User: The target is a DUF86 domain-containing protein: MKGLITDKTRVIHIIEAITEIEKYLNGVSYDDFLANSEKRFATVKQIEIVGEACNALTPEFKERHPEIEWKPIRGFRNISIHEYFAVNFHIVWEIAQNDLPVLKQQFQDALLKFPE

The starting nanobody, numbered sequentially along its chain, is: EVQLLESGGGLVQPGGSLRLSCAASGFTFSDYGMSWVRQAPGKGPEWVSGISAFFGHTYYARSVKGRFTISRDNSKNTLYLQMNSLRAEDTAVYYCARGGFPPRGGSGGYYFDYRGQGTLVTVSS

Computed backbone of the complex, before any changes:
């Protein structure tokens, strides 16, 4: 059906968004990240994309994957909004370094479980 | 001012258990990944375990995986380390530390920007 996005397609988009963040930050220190507004905001945008795609996954998919931390992921859509006039770039960095690698692996494992 | 206060150390026999606590203040605790680092007599610091800020994902050094459990309570600004099946080689001063984790970070500089005074764990028969 034209315009319909499946759970499988959304999982692929999530993995791609995380992979983009990994590319942005490869070899990048925290001080470099803070000094580079292009990397900071590109990372924020990809995190928001992950949040939107996760929100759009079906309840049935989410029920099949309780290992994924669905409740905190809802905050990804609003990561730039929580501070109204400022983004907390420390938490953006923490997410990219310490949470997204696990999340990526969880979605990669989920992708293997879709029927062909 | 960042303050980290460790407690719960003591003398324990091999195979025993201890629970360490770290009371944090002077910063938004929930925004930071936290770690336990230990230093045995005459040795350099060794990262033991970490817990991420946003998802609460837990990470362990190979030497403690399966025996130690890190946790945090953001409502109490407290980090915990449950240590089971203790061995003589676990004898060390244990420090609570603020920052990211060495296993995944490229630069790694934020793991150890602050640490407390430590709490001594002695495992001896």
């Amino acid at each position: 059906m034209k315009g319909l996005i499946t759970d499988k397609t959304r999982v692929i988009h999530i993995i791609e968004a995380i992979t983009e963040i990994e590319k942005y930050l490869n070899g990048v220190s925290y001080d470099d990240f803070l000094a580079n507004s292009e990397k900071r905001f590109a990372t924020v945008k990809q995190i928001e994309i992950v949040g939107e795609a996760c929100n759009a996954l079906t309840p049935e998919f989410k029920e099949r994957h309780p290992e994924i931390e669905w409740k905190p992921i809802r905050g990804f859509r609003n990561i730039s909004i929580h501070e109204y006039f400022a983004v907390n770039f420390h938490i953006v960095w923490e997410i990219a370094q310490n949470d997204l690698p696990v999340l990526k692996q969880q979605f990669q494992d989920a992708l293997l479980k879709f029927p062909e | 001012e960042v303050q980290l206060l460790e407690s719960g150390g003591g003398l324990v026999q091999p195979g025993g258990s201890l629970r360490l606590s770290c009371a944090a203040s002077g910063f938004t605790f929930s925004d930071y990944g936290m770690s336990w680092v230990r230093q045995a007599p005459g040795k350099g610091p060794e990262w033991v375990s970490g817990i991420s800020a946003f998802f609460g994902h837990t990470y362990y050094a190979r030497s403690v995986k399966g025996r130690f459990t890190i946790s945090r309570d953001n409502s109490k600004n407290t980090l915990y380390l449950q240590m089971n099946s203790l061995r003589a080689e676990d004898t060390a001063v244990y420090y609570c530390a603020r920052g990211g984790f060495p296993p995944r970070g490229g630069s790694g500089g934020y793991y150890f920007d602050y640490r407390g005074q430590g709490t001594l764990v002695t495992v001896s028969s």

Advisor: All structures and outcomes here come from computational prediction, not from measurement.

User: In the first trial, does changing the binder's serine 52 to tyrosine make it tighter or looser than the starting design?

Advisor: Looser, by prediction. Neither version of this CDR2 position yields a reliable placement on the target, so contacts cannot explain the difference. The starting design remains the template, meaning the best design so far.

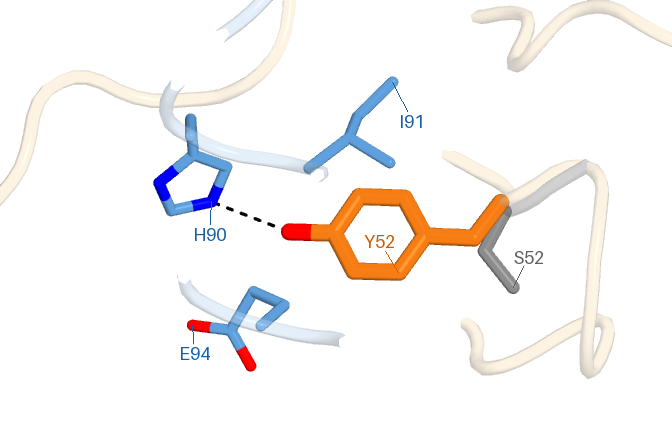
Serine 52 to tyrosine is overlaid near target His90, Ile91 and Glu94, with the old side chain gray, the new one orange and target residues blue. Each close-up shows one of several predicted models, with close polar atoms joined by dashes; the discussion ignores those that don't recur across predictions.

User: Does tyrosine 111 to leucine leave the target bound more firmly than the template does?

Advisor: Yes, more firmly in the model. The binder now settles into a defined position, yet Leu111, in CDR3, makes no consistent contact with the target. The benefit may be indirect, perhaps through loop shape. The substitution joins the template.

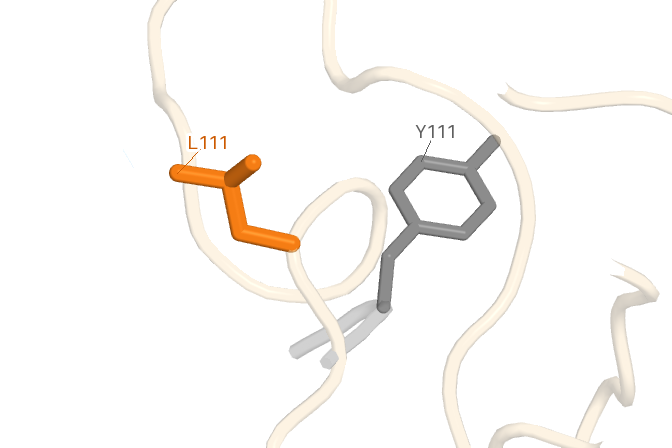
Tyrosine 111 to leucine is overlaid, with no target residue close enough to draw.

User: Suppose phenylalanine 55 to arginine is introduced. What happens to binding?

Advisor: It is predicted to weaken sharply. Phe55, in CDR2, lies against target Glu69, Pro72, Ile73, Phe76, Asp99 and Leu103, with a backbone hydrogen bond to Asp99. With arginine, no dependable complex emerges. A charged side chain probably suits this largely nonpolar patch poorly, despite the acidic residues nearby.

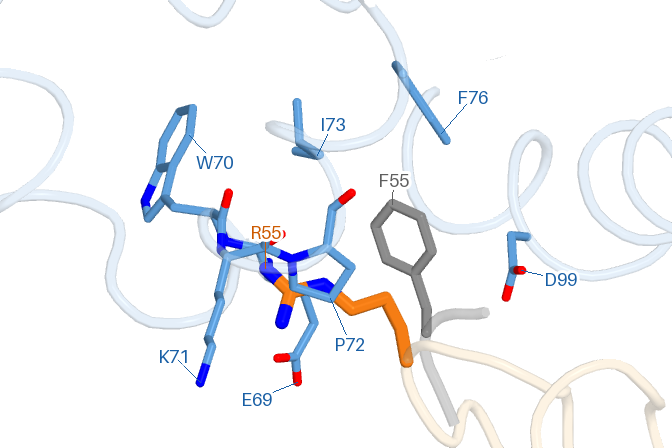
Phenylalanine 55 to arginine is overlaid beside target Glu69, Pro72, Ile73, Phe76 and Asp99.

User: If I leave phenylalanine 55 to serine off the panel, do I miss a better binder?

Advisor: No, predicted binding falls steeply, and the binder's placement becomes uncertain. Small, polar serine presumably cannot replace the ring's packing against target Pro72, Ile73 and Phe76. The template keeps Phe55.

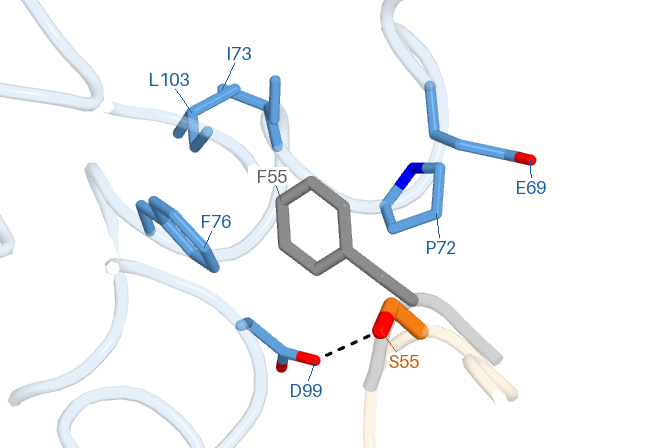
Phenylalanine 55 to serine is shown with target Glu69, Pro72, Ile73, Phe76, Asp99 and Leu103.

User: Relative to the template, is the histidine 57 to proline variant tighter or looser?

Advisor: Far looser, as modelled. His57, in CDR2, hydrogen-bonds to target Asp99 and rests against both Asp99 and Val102. The proline variant has no trustworthy docking. Proline cannot donate that hydrogen bond and also restricts the backbone, and either could contribute. His57 stays.

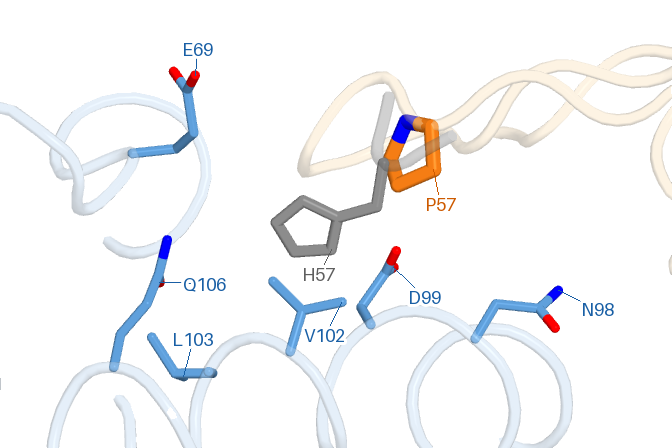
Histidine 57 to proline is shown near target Asn98, Asp99, Val102 and Leu103.

User: Is the target held more firmly after phenylalanine 101 to histidine?

Advisor: No, less firmly, according to the prediction. Phe101, in CDR3, touches target Asn98, whereas the histidine variant cannot be placed with confidence. The smaller, more polar ring may support that contact or the loop less well. The template is unchanged.

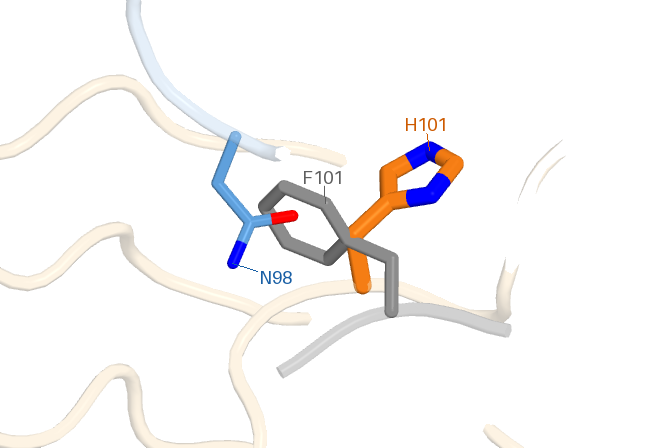
Phenylalanine 101 to histidine is shown beside target Asn98.

User: What happens to binding with serine 52 to aspartate?

Advisor: It is expected to weaken greatly. In the current template, Ser52 nestles against target Asn98 and hydrogen-bonds to Asp99. Aspartate leaves the complex unresolved, plausibly because it brings extra bulk and a negative charge next to the target's carboxylate. Ser52 is retained.

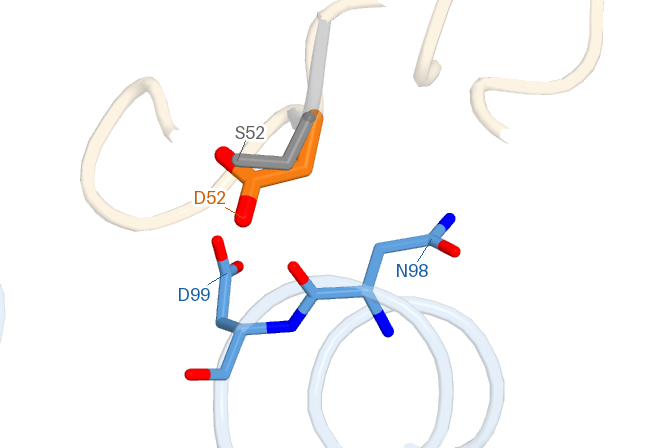
Serine 52 to aspartate is overlaid next to target Asn98 and Asp99.

User: Would dropping phenylalanine 55 to leucine mean missing a better binder?

Advisor: Yes, keep it; predicted binding is much stronger. Leu55 preserves the contacts with target Pro72, Ile73, Phe76 and Asp99, including the backbone hydrogen bond, but gives up Glu69 and Leu103. Binder Phe54 trades target Pro72 for Ile79, and binder Asp31 gains a backbone hydrogen bond to target His90. Unlike arginine or serine, leucine keeps the position hydrophobic, and being smaller than phenylalanine may let the loop seat better. Leu55 enters the template.

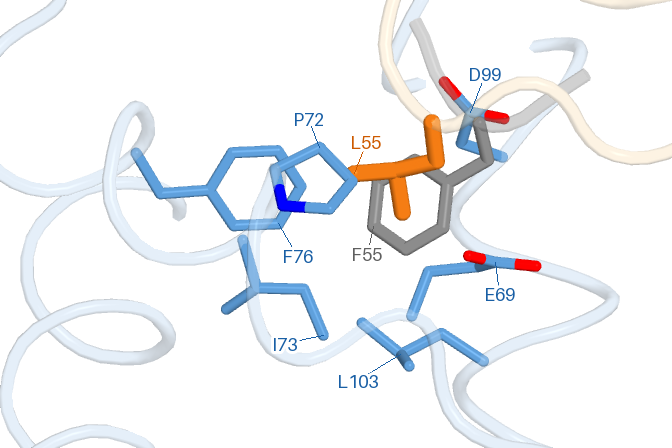
Phenylalanine 55 to leucine is shown among target Glu69, Pro72, Ile73, Phe76, Asp99 and Leu103.

User: Does histidine 57 to lysine give a tighter or a looser binder than this template?

Advisor: A much looser one, by prediction. Histidine's contacts with target Asp99 and Val102 give way to an uncertain binding position. Lysine could in principle pair with aspartate, so the compact ring and its hydrogen-bond geometry seem to matter more than positive charge. His57 stays.

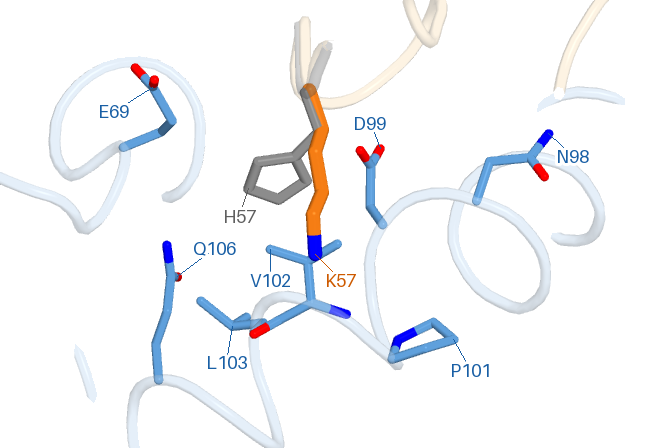
Histidine 57 to lysine is overlaid near target Asn98, Asp99, Val102 and Leu103.

User: Does aspartate 31 to methionine hold the target more firmly?

Advisor: No, about as firmly in the model. This CDR1 residue hydrogen-bonds to target His90 through its backbone, which may explain why a very different side chain is tolerated. Methionine keeps that bond and adds a contact with target Asn88 without clear benefit, so the template keeps Asp31.

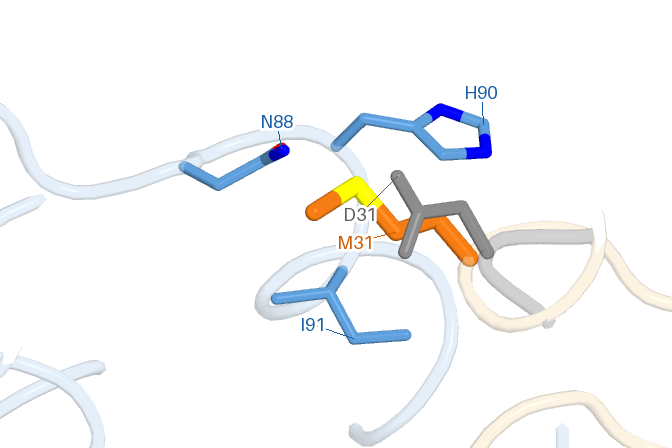
Aspartate 31 to methionine is shown with target Asn88, His90 and Ile91.

User: Suppose the substitution is serine 52 to phenylalanine. How does binding respond?

Advisor: It is predicted to drop heavily, and no reliable arrangement remains. Phenylalanine lacks the hydroxyl that bonds to target Asp99, and its ring is probably too large for the space beside Asn98. The template stands.

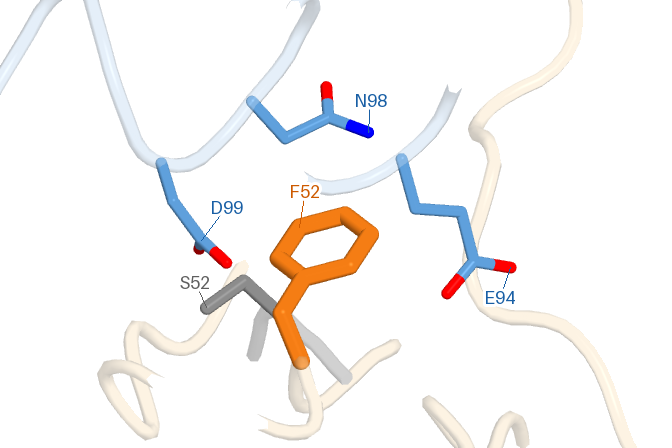
Serine 52 to phenylalanine is shown near target Glu94, Asn98 and Asp99.

User: If I skip histidine 57 to phenylalanine, do I lose a better binder?

Advisor: No, modelled binding declines. The binder shifts, and Phe57 meets target Glu69, Pro72, Ile73, Phe76, Asp99 and Leu103, without histidine's hydrogen bond. Binder Leu55 picks up target Gly75 and Ile95, and binder Thr58 forms a backbone hydrogen bond to target Glu69. However, binder Ser52 loses target Asn98 and Asp99, and binder Phe54 loses target Gly75. The new packing apparently does not repay the lost polar contacts, so His57 remains.

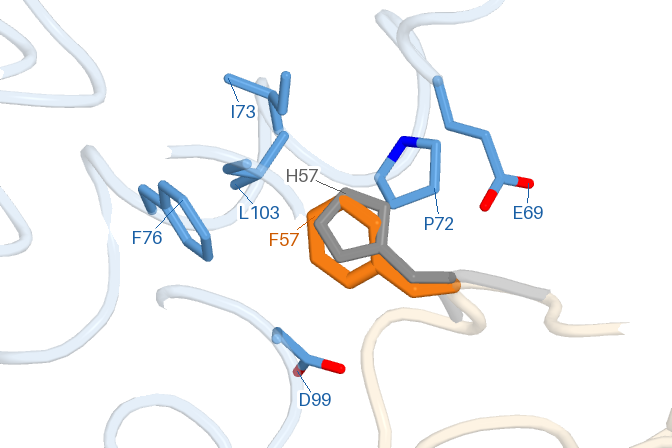
Histidine 57 to phenylalanine is overlaid among target Glu69, Pro72, Ile73, Phe76, Asp99 and Leu103.

User: Is the glycine 100 to valine variant tighter or looser than the template?

Advisor: Tighter, as computed. Gly100, in CDR3, has no lasting contact with the target, while valine leans on target Asn98 and binder Phe101 ceases to touch it. The branched side chain may cover Asn98 better or stiffen the loop. Val100 is carried forward.

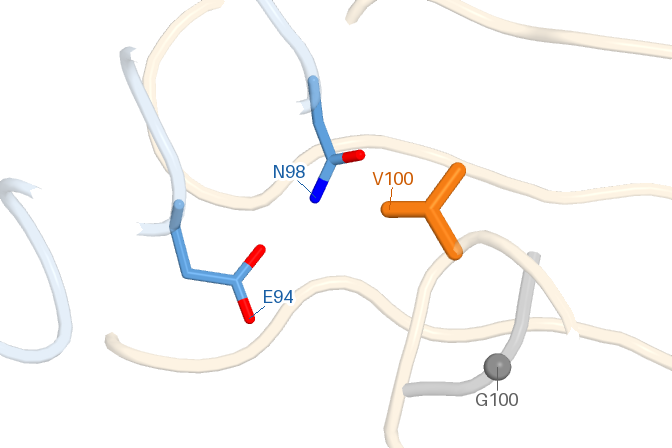
Glycine 100 to valine is overlaid beside target Glu94 and Asn98.

User: On this template, does changing leucine 55 back to phenylalanine secure the target more firmly?

Advisor: No, far less firmly in the prediction. The ring again reaches target Glu69 and Leu103, binder Phe54 regains target Pro72, and binder Tyr110 meets target Trp93 and Glu94. Those additions do not explain the decline, but both directions of the swap suggest that leucine fits better. Leu55 stays.

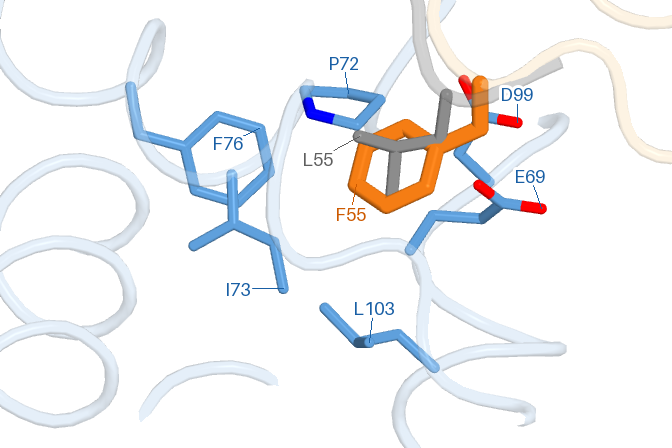
Leucine 55 to phenylalanine is shown with target Glu69, Pro72, Ile73, Phe76, Asp99 and Leu103.

User: What does introducing glycine 33 to lysine do to binding?

Advisor: It is expected to weaken it severely. Gly33, in CDR1, makes a backbone hydrogen bond to target Glu94. Lysine loses this, instead touching and hydrogen-bonding to target Asn98. Binder Ala53 also parts from Glu94, and binder Val100 from Asn98, suggesting that the long side chain crowds its neighbours away. The template keeps Gly33.

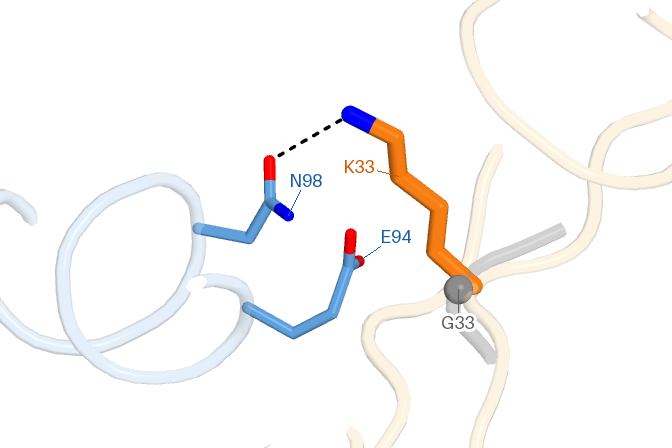
Glycine 33 to lysine is shown beside target Glu94 and Asn98.

User: Would omitting glycine 33 to threonine cost me a better binder?

Advisor: No, predicted binding is much weaker. Threonine keeps the backbone bond to target Glu94 and adds side-chain hydrogen bonds to Glu94 and Asn98, while binder Arg104 gains one to target Gln97. As with lysine, though, binder Val100 loses target Asn98. There may be too little room for a side chain here, even one that forms hydrogen bonds. Gly33 stays.

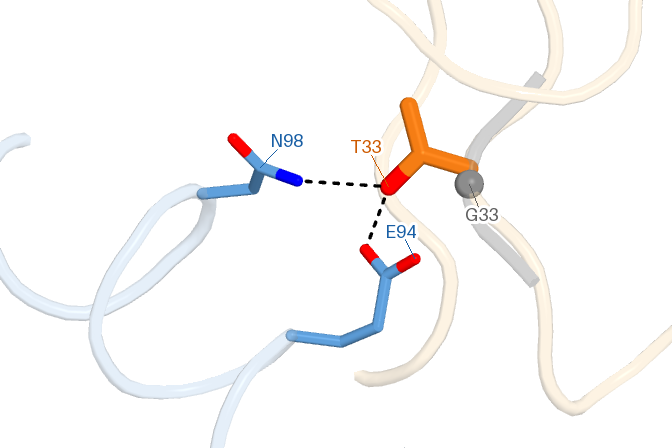
Glycine 33 to threonine is shown next to target Glu94 and Asn98.

User: Does serine 52 to glutamine make the binder tighter or looser?

Advisor: Far looser, by prediction, with no well-defined complex. Glutamine can form hydrogen bonds, but is probably too long to reproduce serine's close fit against target Asn98 and Asp99. The template is unchanged.

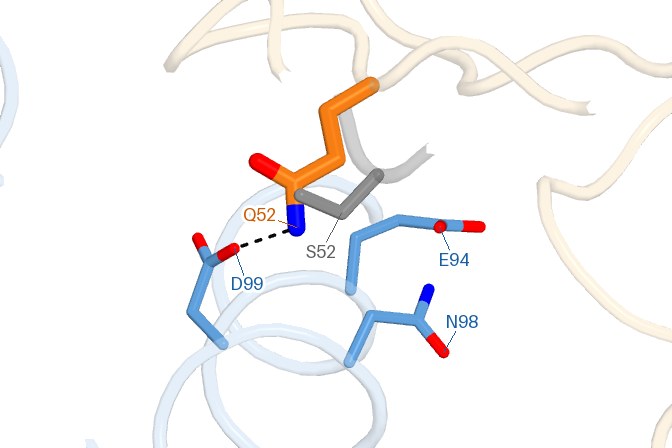
Serine 52 to glutamine is shown with target Glu94, Asn98 and Asp99.

User: Does serine 52 to tyrosine, made on the current template, leave the target more firmly bound?

Advisor: No, much less firmly in the model. Serine's contacts with target Asn98 and Asp99 are replaced by no credible placement. Tyrosine carries a hydroxyl too, but at the far end of a bulky ring, which again points to limited space. Ser52 is kept.

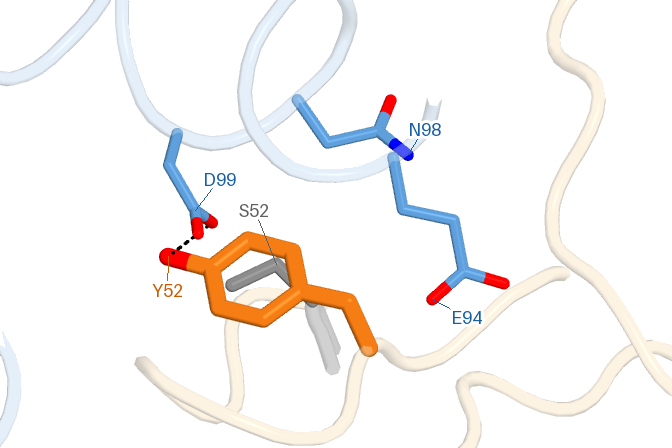
Serine 52 to tyrosine is shown near target Glu94, Asn98 and Asp99.

User: Which design comes out best overall?

Advisor: The one combining tyrosine 111 to leucine, phenylalanine 55 to leucine and glycine 100 to valine. It is predicted to bind far better than the start, with a confidently modelled interface.

Its sequence is: EVQLLESGGGLVQPGGSLRLSCAASGFTFSDYGMSWVRQAPGKGPEWVSGISAFLGHTYYARSVKGRFTISRDNSKNTLYLQMNSLRAEDTAVYYCARGVFPPRGGSGGYLFDYRGQGTLVTVSS

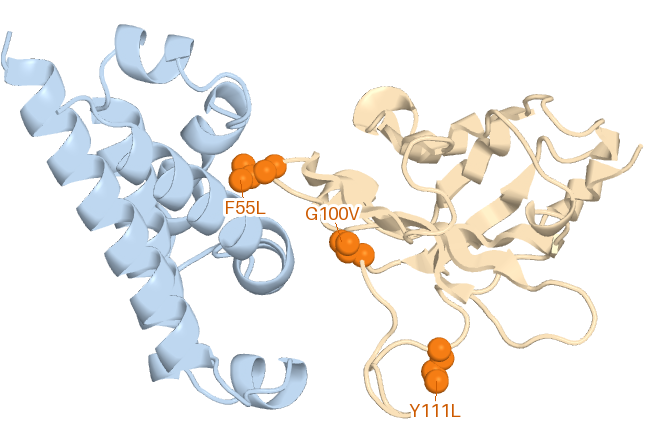
The whole final complex is shown with the target pale blue, the binder pale orange and the side chains that differ from the start as orange spheres.

User: What does this target want from a binder?

Advisor: The predictions favor a close fit to a mostly helical surface, led by CDR2. Binder Phe54 covers target Gly75, Phe76, Ile79, Ile91 and Ile95, although no trial varies it. Position 55 does best with a medium-sized hydrophobic side chain against target Pro72, Ile73 and Phe76: leucine outranks phenylalanine, which outranks arginine and serine. Beside that patch, the binder's small Ser52 and its His57 ring both hydrogen-bond to target Asp99, and every replacement tried at either position lowers predicted binding. Binder Tyr59, also unvaried, bonds to the backbone of target Asn98 and touches Val102.

In CDR1, the predictions favor glycine at 33, with its backbone bond to target Glu94, while position 31 bonds to target His90 with either aspartate or methionine. In CDR3, they favor valine at 100 against target Asn98, and leucine over tyrosine at 111, apparently for indirect reasons. Phenylalanine beats histidine at 101, a comparison made only with glycine at 100.

They argue against larger residues at 33 and 52, polar or charged ones at 55, and giving up histidine at 57. Extra contacts alone do not ensure stronger predicted binding, especially when they displace existing ones.